# Reviewing a minibinder against an AraC-type arabinose-binding domain

Binding a surface made largely of strands means covering exposed aromatic rings and prolines while satisfying the charges and backbone groups between them. That was the problem posed by this site on a bacterial AraC-type arabinose-binding/dimerisation domain-containing protein.

Target sequence: MLVELGKYKNLSEKDISEILMKEGFKRVYVWEDYPGSYYPEHSHEFYSAHIVLEGEIKIKTSEGEFVFRKGDRFDVEKGEIHSAKIGPKGCRYIVGEK

Starting design, a helical minibinder of 94 residues: GAEIDEFYLRLLRRLDISDERLRRRFLDFAEESPGDERAVLQYLRFLYAVLHAEEQIETKKELIEEAEDEEEKEVYEEALEDFEEKLREFEENQ

Co-folded model of the target and the binder:
Amino acid sequence: MLVELGKYKNLSEKDISEILMKEGFKRVYVWEDYPGSYYPEHSHEFYSAHIVLEGEIKIKTSEGEFVFRKGDRFDVEKGEIHSAKIGPKGCRYIVGEK
Amino acid sequence: GAEIDEFYLRLLRRLDISDERLRRRFLDFAEESPGDERAVLQYLRFLYAVLHAEEQIETKKELIEEAEDEEEKEVYEEALEDFEEKLREFEENQ
């Protein structure tokens, strides 16, 4: 799982979207989860990038647990098994899919 | 009728929502909500939660137990209550 902490903290939603489009992501959209949302263990048949705009998300993988906040990025590789828990302030993030 | 955005079909695949009843409910909601992508995505998230309802309830109970303070605990208690109510309403309207 690729991780970049704090790199996007001072960038606008528009700037971040443009960065992902230039990196070749075919669809870029905003996803918003309510507090206490849970995504059980799963994987995808595509590569995806996620950049947190607000709130907090905890991602669990075979390598451990990671907490991401505003300005943090995590990419999920094709076939990478993960689960997610949304923090008490919710989580809003930009998603890019390849 | 409105044409279904291919994006919404990709999201159903991303979340592995293959149940025909849930897919139809989502696509009908999207057709009734033209131009309101945020509302459509929020409904999709709810349908995903319905698909995994037992795990959603169990996880919210764990979050309540693990909450660091009363404010956080109350947020998770409200989330559990809200989800259980919406789930009941969803099941009644099947």

The binder's helix 1 lay against target Tyr29, Phe46 and Glu97. Its long helix 3 ran from target Trp31 and Glu32 past Tyr34 to Tyr38, Pro40 and Lys85, and its helix 4 met the target loops carrying Pro35 and Pro88.

All structures and effects on binding here were computed from a model's assessment of the interface, and none was measured. Each mutant was made from the best design so far and compared with it.

## Helix 3 along Tyr38, and the surrounding salt bridges

After E55N, the binder showed a large loss in predicted affinity relative to the starting design. Glu55, on helix 3, had rested against target Tyr38 and Pro40, whereas the mutant could not be placed reliably. Asparagine is shorter and uncharged, and either difference could have mattered.

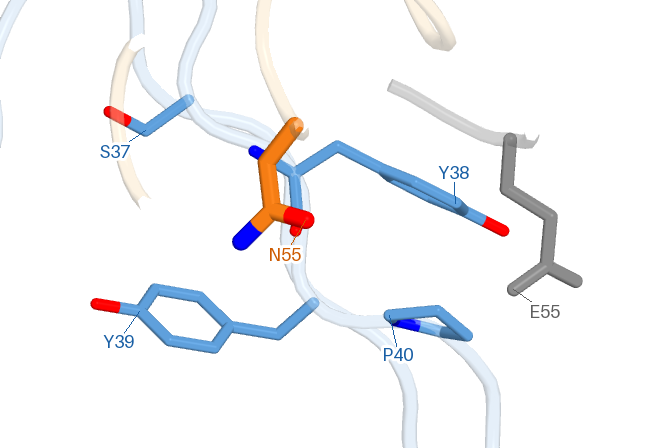
E55N, with the old side chain in gray, the new one in orange, and target Tyr38, Tyr39 and Pro40 in blue. Each close-up shows one of several predicted models, with close polar atoms joined by dashes; only those that persist from model to model count as bonds in the text.

When the binder took on R10E and I17S, the result was a severe loss of predicted binding. Arg10, on helix 1, had formed a salt bridge with target Glu97, while loop residue Ile17 had no lasting contact. No dependable binding mode emerged. Repulsion between the two glutamates was plausible, though the loop substitution may have contributed.

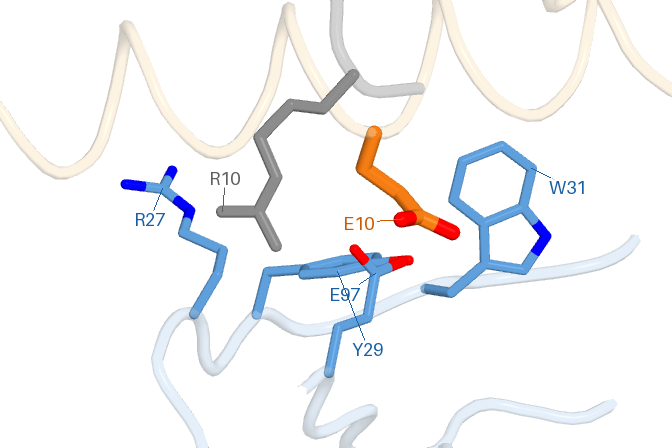
R10E beside target Arg27, Tyr29, Trp31 and Glu97.

With Y48A and Q56A introduced, the computed verdict was heavy impairment. On helix 3, Tyr48 had covered target Tyr39 and Pro40, and Gln56 had lain against target Tyr38 and hydrogen-bonded to its backbone. Alanine offers neither a ring nor a side-chain amide. The complex became uncertain, and the cost could not be divided between the substitutions.

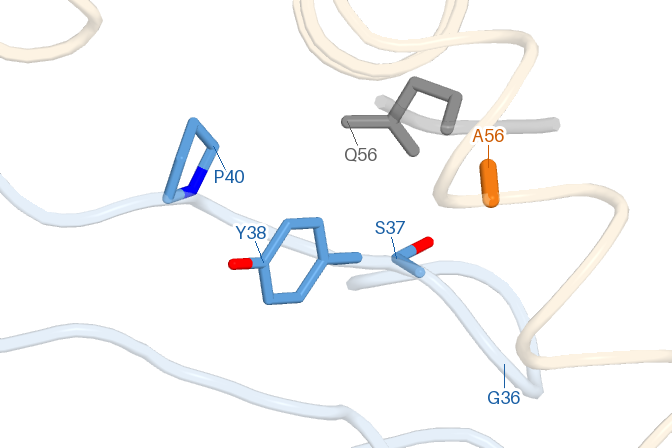
Q56A near target Gly36, Ser37, Tyr38 and Pro40.

The mutant carrying R38K and E55S was predicted to be a far worse binder than the best design so far. Binder Arg38, early in helix 3, had paired with target Glu32. Lysine kept the charge but not the salt bridge, and Ser55 lacked the glutamate's contacts with target Tyr38 and Pro40. The binder shifted, also rearranging the contacts of helix 1.

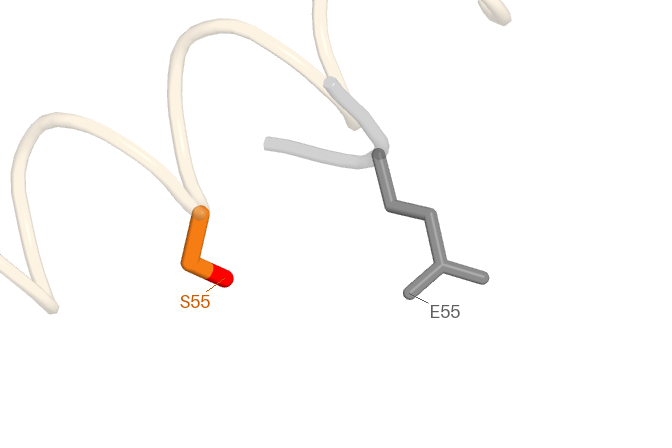
E55S, with no target residue near enough to be drawn.

Q56K meant probable impairment, and by a wide margin. The lysine lay against target Tyr34, giving up the glutamine's packing and backbone hydrogen bond at target Tyr38. As the binder shifted, its Arg14 lost hydrogen bonds to target His44 and His50. New salt bridges, including binder Asp5 to target Arg27, apparently did not compensate.

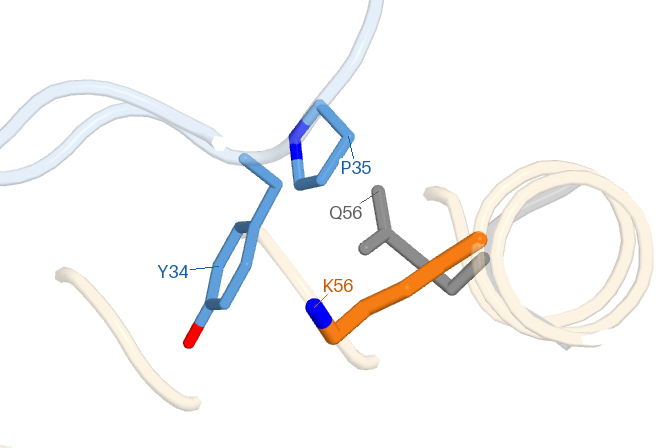
Q56K with target Tyr34 and Pro35.

As a result of E62A, predicted affinity was lost. Glu62, on helix 3, had formed a salt bridge with target Lys85, which alanine cannot do. Binder Ala49 and Phe83 picked up contacts with target Tyr34, but the charge pair seemed to be worth more.

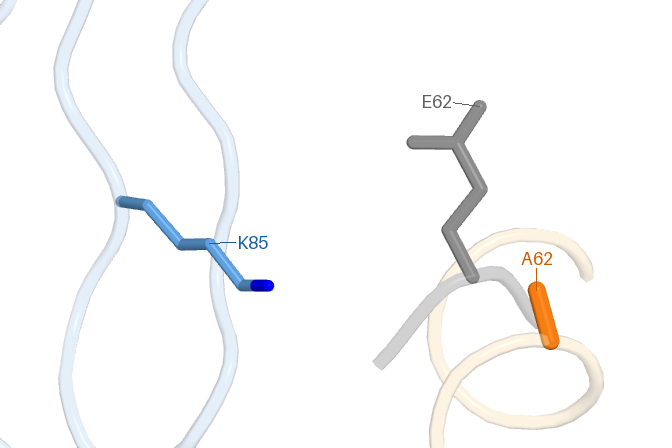
E62A and target Lys85.

After Q56R, modelled affinity fell far below that of the best design so far, still the starting sequence. Like lysine, arginine left target Tyr38 for Tyr34, and the binder moved. Together these mutants suggested that a long, positive side chain fitted poorly where the neutral amide had met the target backbone.

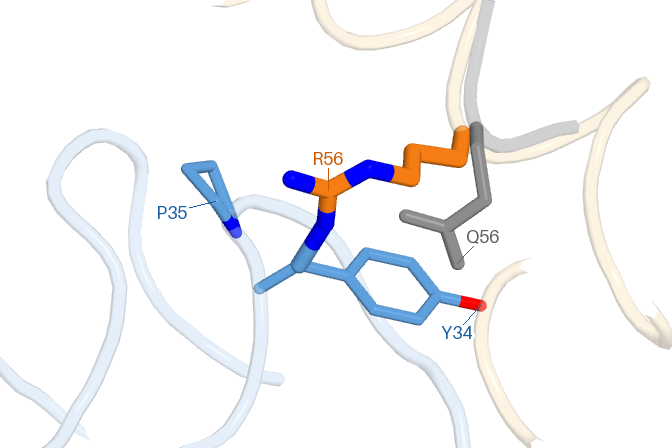
Q56R with target Tyr34 and Pro35.

## The aromatic surface from Tyr29 to Tyr39

When the binder took on L44I and R45H, the result was essentially no change in predicted binding. Both original helix 3 residues had touched target Trp31, with Arg45 also reaching target Asp33, Tyr34 and the Glu32 backbone. The mutant bound in a different orientation, with Ile44 lacking a stable partner and His45 against target Val28. The tie therefore said little about the original arrangement, and the pair was not kept.

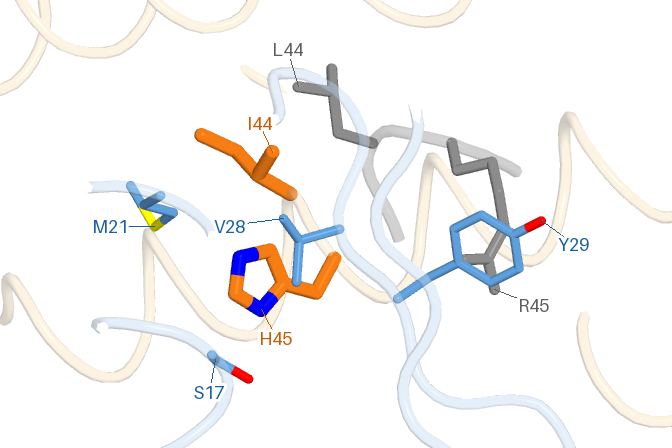
R45H and L44I near target Ser17, Met21, Val28 and Tyr29.

Once E37P and Y48W were introduced, the predicted verdict was severe impairment. Binder Glu37 had made no consistent target contact, and the mutant found no convincing placement. Proline may have disturbed helix 3, or tryptophan may have been too bulky for the tyrosine's place on target Tyr39 and Pro40.

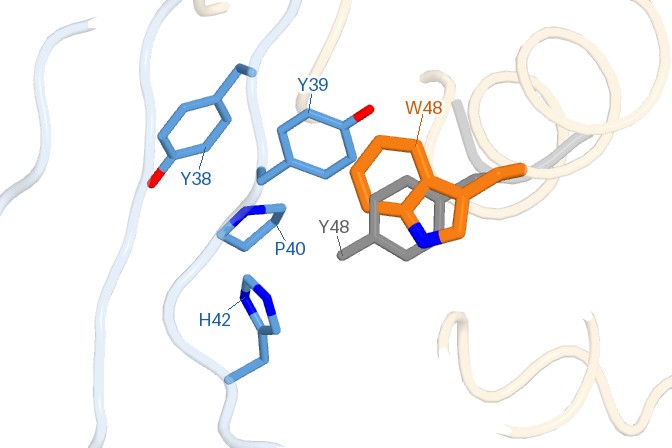
Y48W among target Tyr38, Tyr39, Pro40 and His42.

The mutant with R14K and Q56L was modelled as about as good a binder as the best design so far. On helix 1, Lys14 preserved the arginine's salt bridge to target Glu97 and contact with Phe46, while hydrogen-bonding to target Tyr29 instead of His44 and His50. Leu56 settled against target Ser37. The hydrogen bond to the target's Tyr38 backbone thus seemed dispensable in this combination, which was not carried forward.

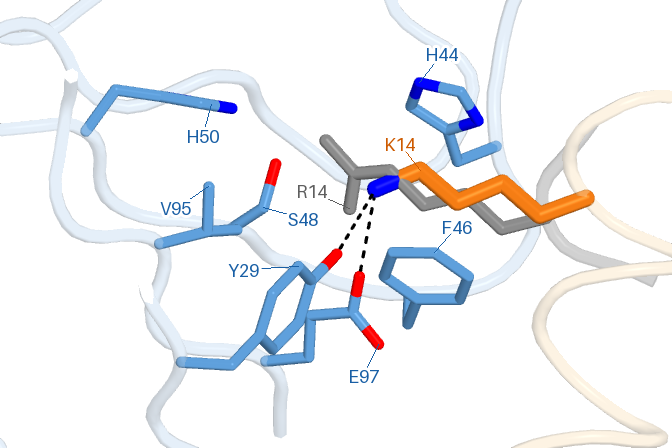
R14K among target Tyr29, His44, Phe46, His50 and Glu97.

For E55Q, the call was a probable large impairment. Glutamine nearly matches glutamate in size, yet no trustworthy complex formed. Taken with E55N, this pointed to the negative charge rather than length alone. The contacts did not explain why, since Glu55 had made no salt bridge to the target.

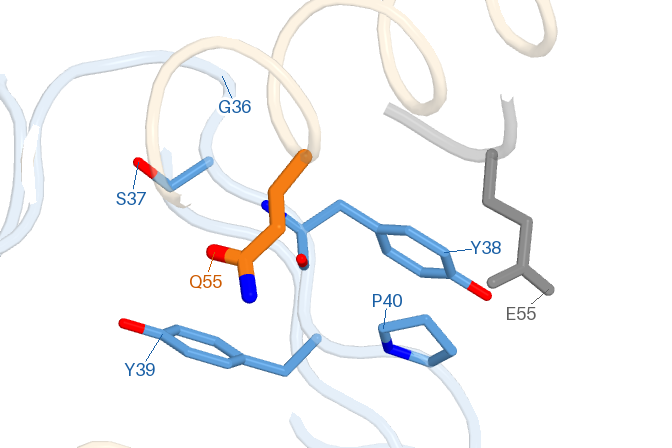
E55Q beside target Ser37, Tyr38, Tyr39 and Pro40.

As a result of E55F and Q56F, computed affinity declined. Phe56 lay on target Tyr34 and Ser37, Phe55 found no regular partner, and binder Tyr48 and His52 both came off target Pro40. Adding two rings beside an aromatic patch had not produced better packing on it.

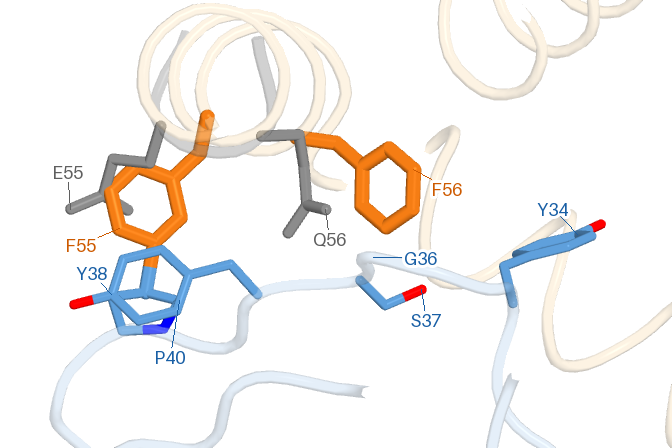
Q56F and E55F near target Tyr34, Ser37, Tyr38 and Pro40.

## Trp31, its neighbours and the proline loops

After L11Y and L63Q, the binder showed a steep drop in expected affinity. Leu11, on helix 1, had touched target Tyr29, and Leu63, on helix 3, had covered target Gly36. The mutant's position was unresolved, so crowding by tyrosine could not be distinguished from the loss of a nonpolar cover over the glycine.

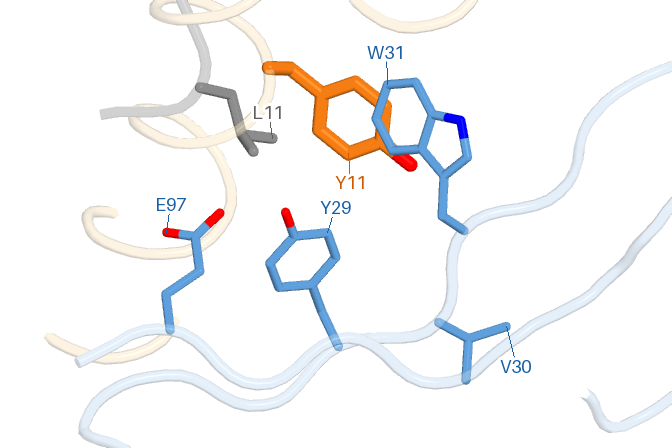
L11Y beside target Tyr29, Val30, Trp31 and Glu97.

Giving the binder L44E and V75I resulted in weaker predicted binding. Ile75, on helix 4, kept the valine's contacts with target Pro35 and Pro88, but Glu44 lost the leucine's contact with target Trp31. A carboxylate replacing a nonpolar group beside that ring was the likelier cause, although it was not tested alone.

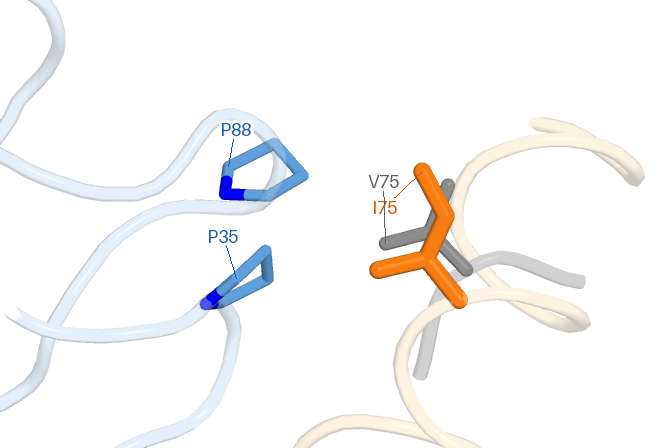
V75I with target Pro35 and Pro88.

With E37N introduced, the modelled verdict was major impairment. Neither side chain at this helix 3 position engaged the target steadily, and the only contact change was that binder Arg10 came against target Arg27. The contacts left this result unexplained.

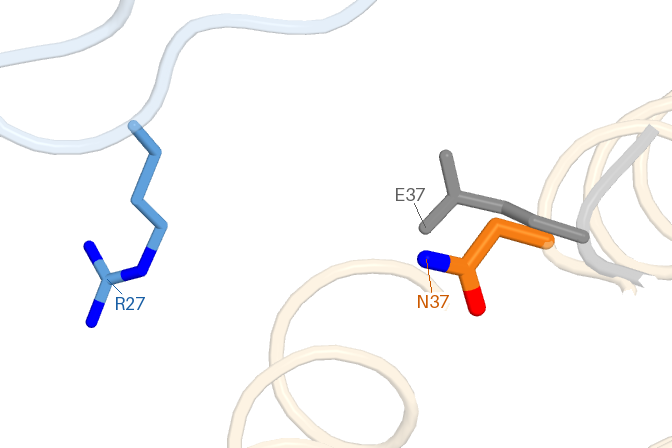
E37N and target Arg27.

The H52F and E72Q mutant was computed to be a much worse binder than the best design so far. On helix 3, Phe52 added target Tyr39 to the histidine's contact with Pro40. On helix 4, Gln72 stayed on target Pro88 and gained a hydrogen bond to its backbone. However, binder Leu41, Tyr48 and Gln56 lost their packing on target Trp31, Pro40 and Tyr38 respectively, so the local gains may have cost the wider fit.

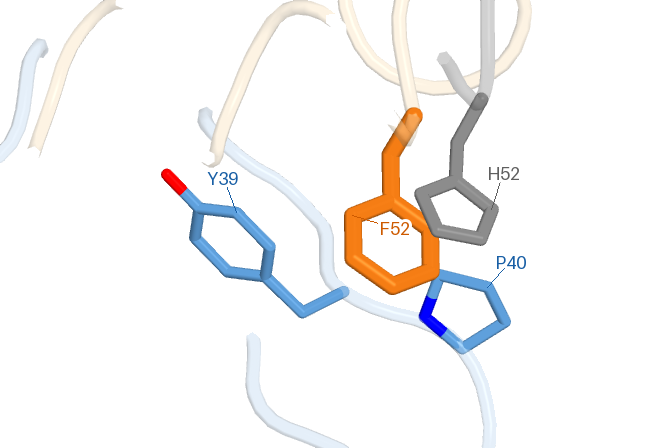
H52F against target Tyr39 and Pro40.

L44F with T59V brought a probable improvement. Phe44 lay on target Trp31 as leucine had, and Val59, farther along helix 3, kept the threonine's contacts with target Tyr38 and Lys85. Contacts from binder Leu11 to target Tyr29, binder Tyr48 to target Pro40 and binder Glu62 to target Lys85 disappeared. Even so, this mutant replaced the starting sequence as the best design so far.

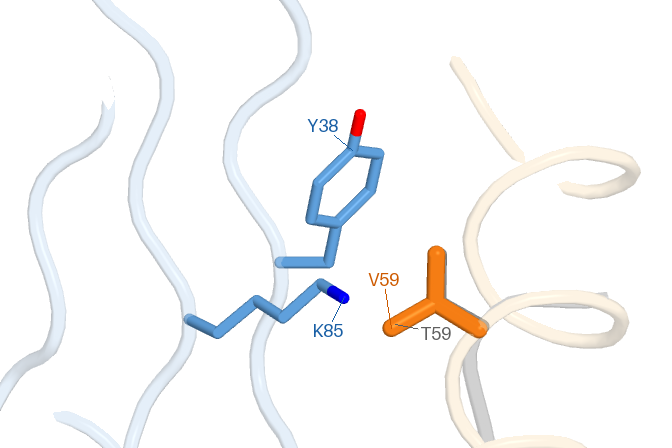
T59V beside target Tyr38 and Lys85.

As a result of F44L, further predicted affinity was gained, and the reversion was kept. Leucine still touched target Trp31, and the contacts just lost returned, suggesting that phenylalanine had strained the fit. Only T59V now differed from the start, which isolated it as beneficial. Exchanging a hydroxyl for a methyl probably suited the target's Tyr38 ring and the hydrocarbon stem of its Lys85.

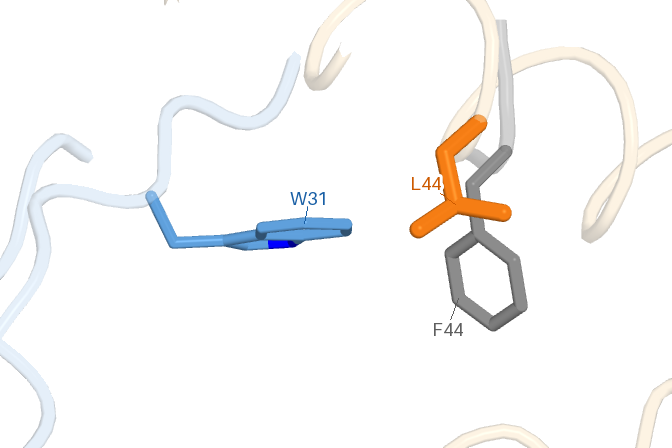
F44L against target Trp31.

## Helix 1 at Tyr29 and Glu97

After R10W and L11Q, the binder showed a gain in predicted affinity over the best design so far, and both were kept. Trp10 replaced the arginine's salt bridge to target Glu97 with a hydrogen bond and spread across target Arg27, Phe46 and Glu97. Gln11 retained the leucine's packing on target Tyr29, hydrogen-bonded to it and reached target Trp31. Binder Phe7 left target Arg27, and binder Leu15 and Leu44 left target Trp31. Combining packing with hydrogen bonds may have outweighed those losses, but neither substitution could be credited alone.

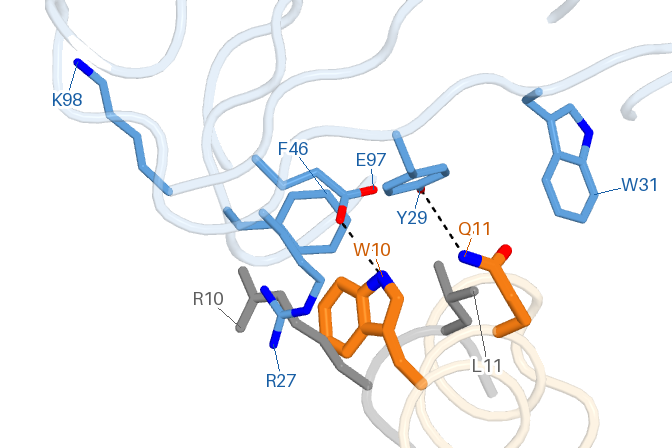
R10W and L11Q among target Arg27, Tyr29, Trp31, Phe46 and Glu97.

## The whole interface

The best design overall carried R10W, L11Q and T59V. It was predicted to bind far better than the start, with a confidently modelled interface.

Final sequence: GAEIDEFYLWQLRRLDISDERLRRRFLDFAEESPGDERAVLQYLRFLYAVLHAEEQIEVKKELIEEAEDEEEKEVYEEALEDFEEKLREFEENQ

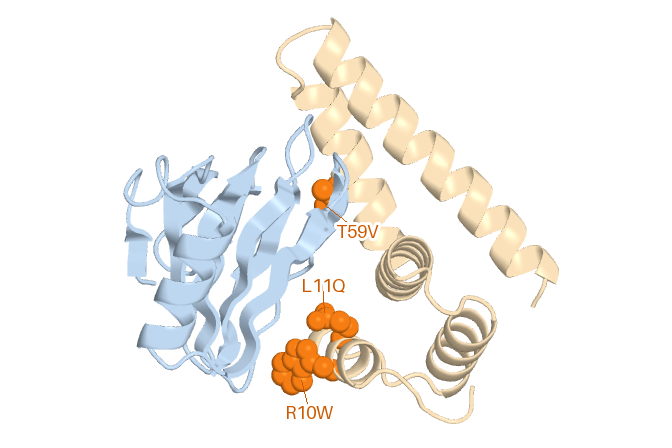
The final complex, with the target in pale blue, the binder in pale orange, and binder Trp10, Gln11 and Val59 as orange spheres.

On helix 1, the predictions favored side chains that both packed and hydrogen-bonded, namely Trp10 and Gln11 as a pair over target Tyr29, Trp31, Phe46 and Glu97. Beside them, a positive residue at binder position 14 paired with target Glu97.

On helix 3, they favored leucine over phenylalanine at 44, nonpolar valine at 59 against target Tyr38, and glutamates at 55 and 62, the latter opposite target Lys85. Position 56 did best when neutral, as glutamine or, alongside R14K, leucine. Binder Arg38, Leu41 and Arg45 held the target's Trp31 and Glu32 region, binder Tyr48 and His52 covered target Pro40, and helix 4 covered target Pro35 and Pro88, although none of these was tested singly.

The predictions argued against a positive charge at binder position 56, an amide in place of Glu37 or Glu55, and removing the Glu62 salt bridge. Larger rings at 48, 52, 55 and 56 also fared badly, though only paired substitutions tested them.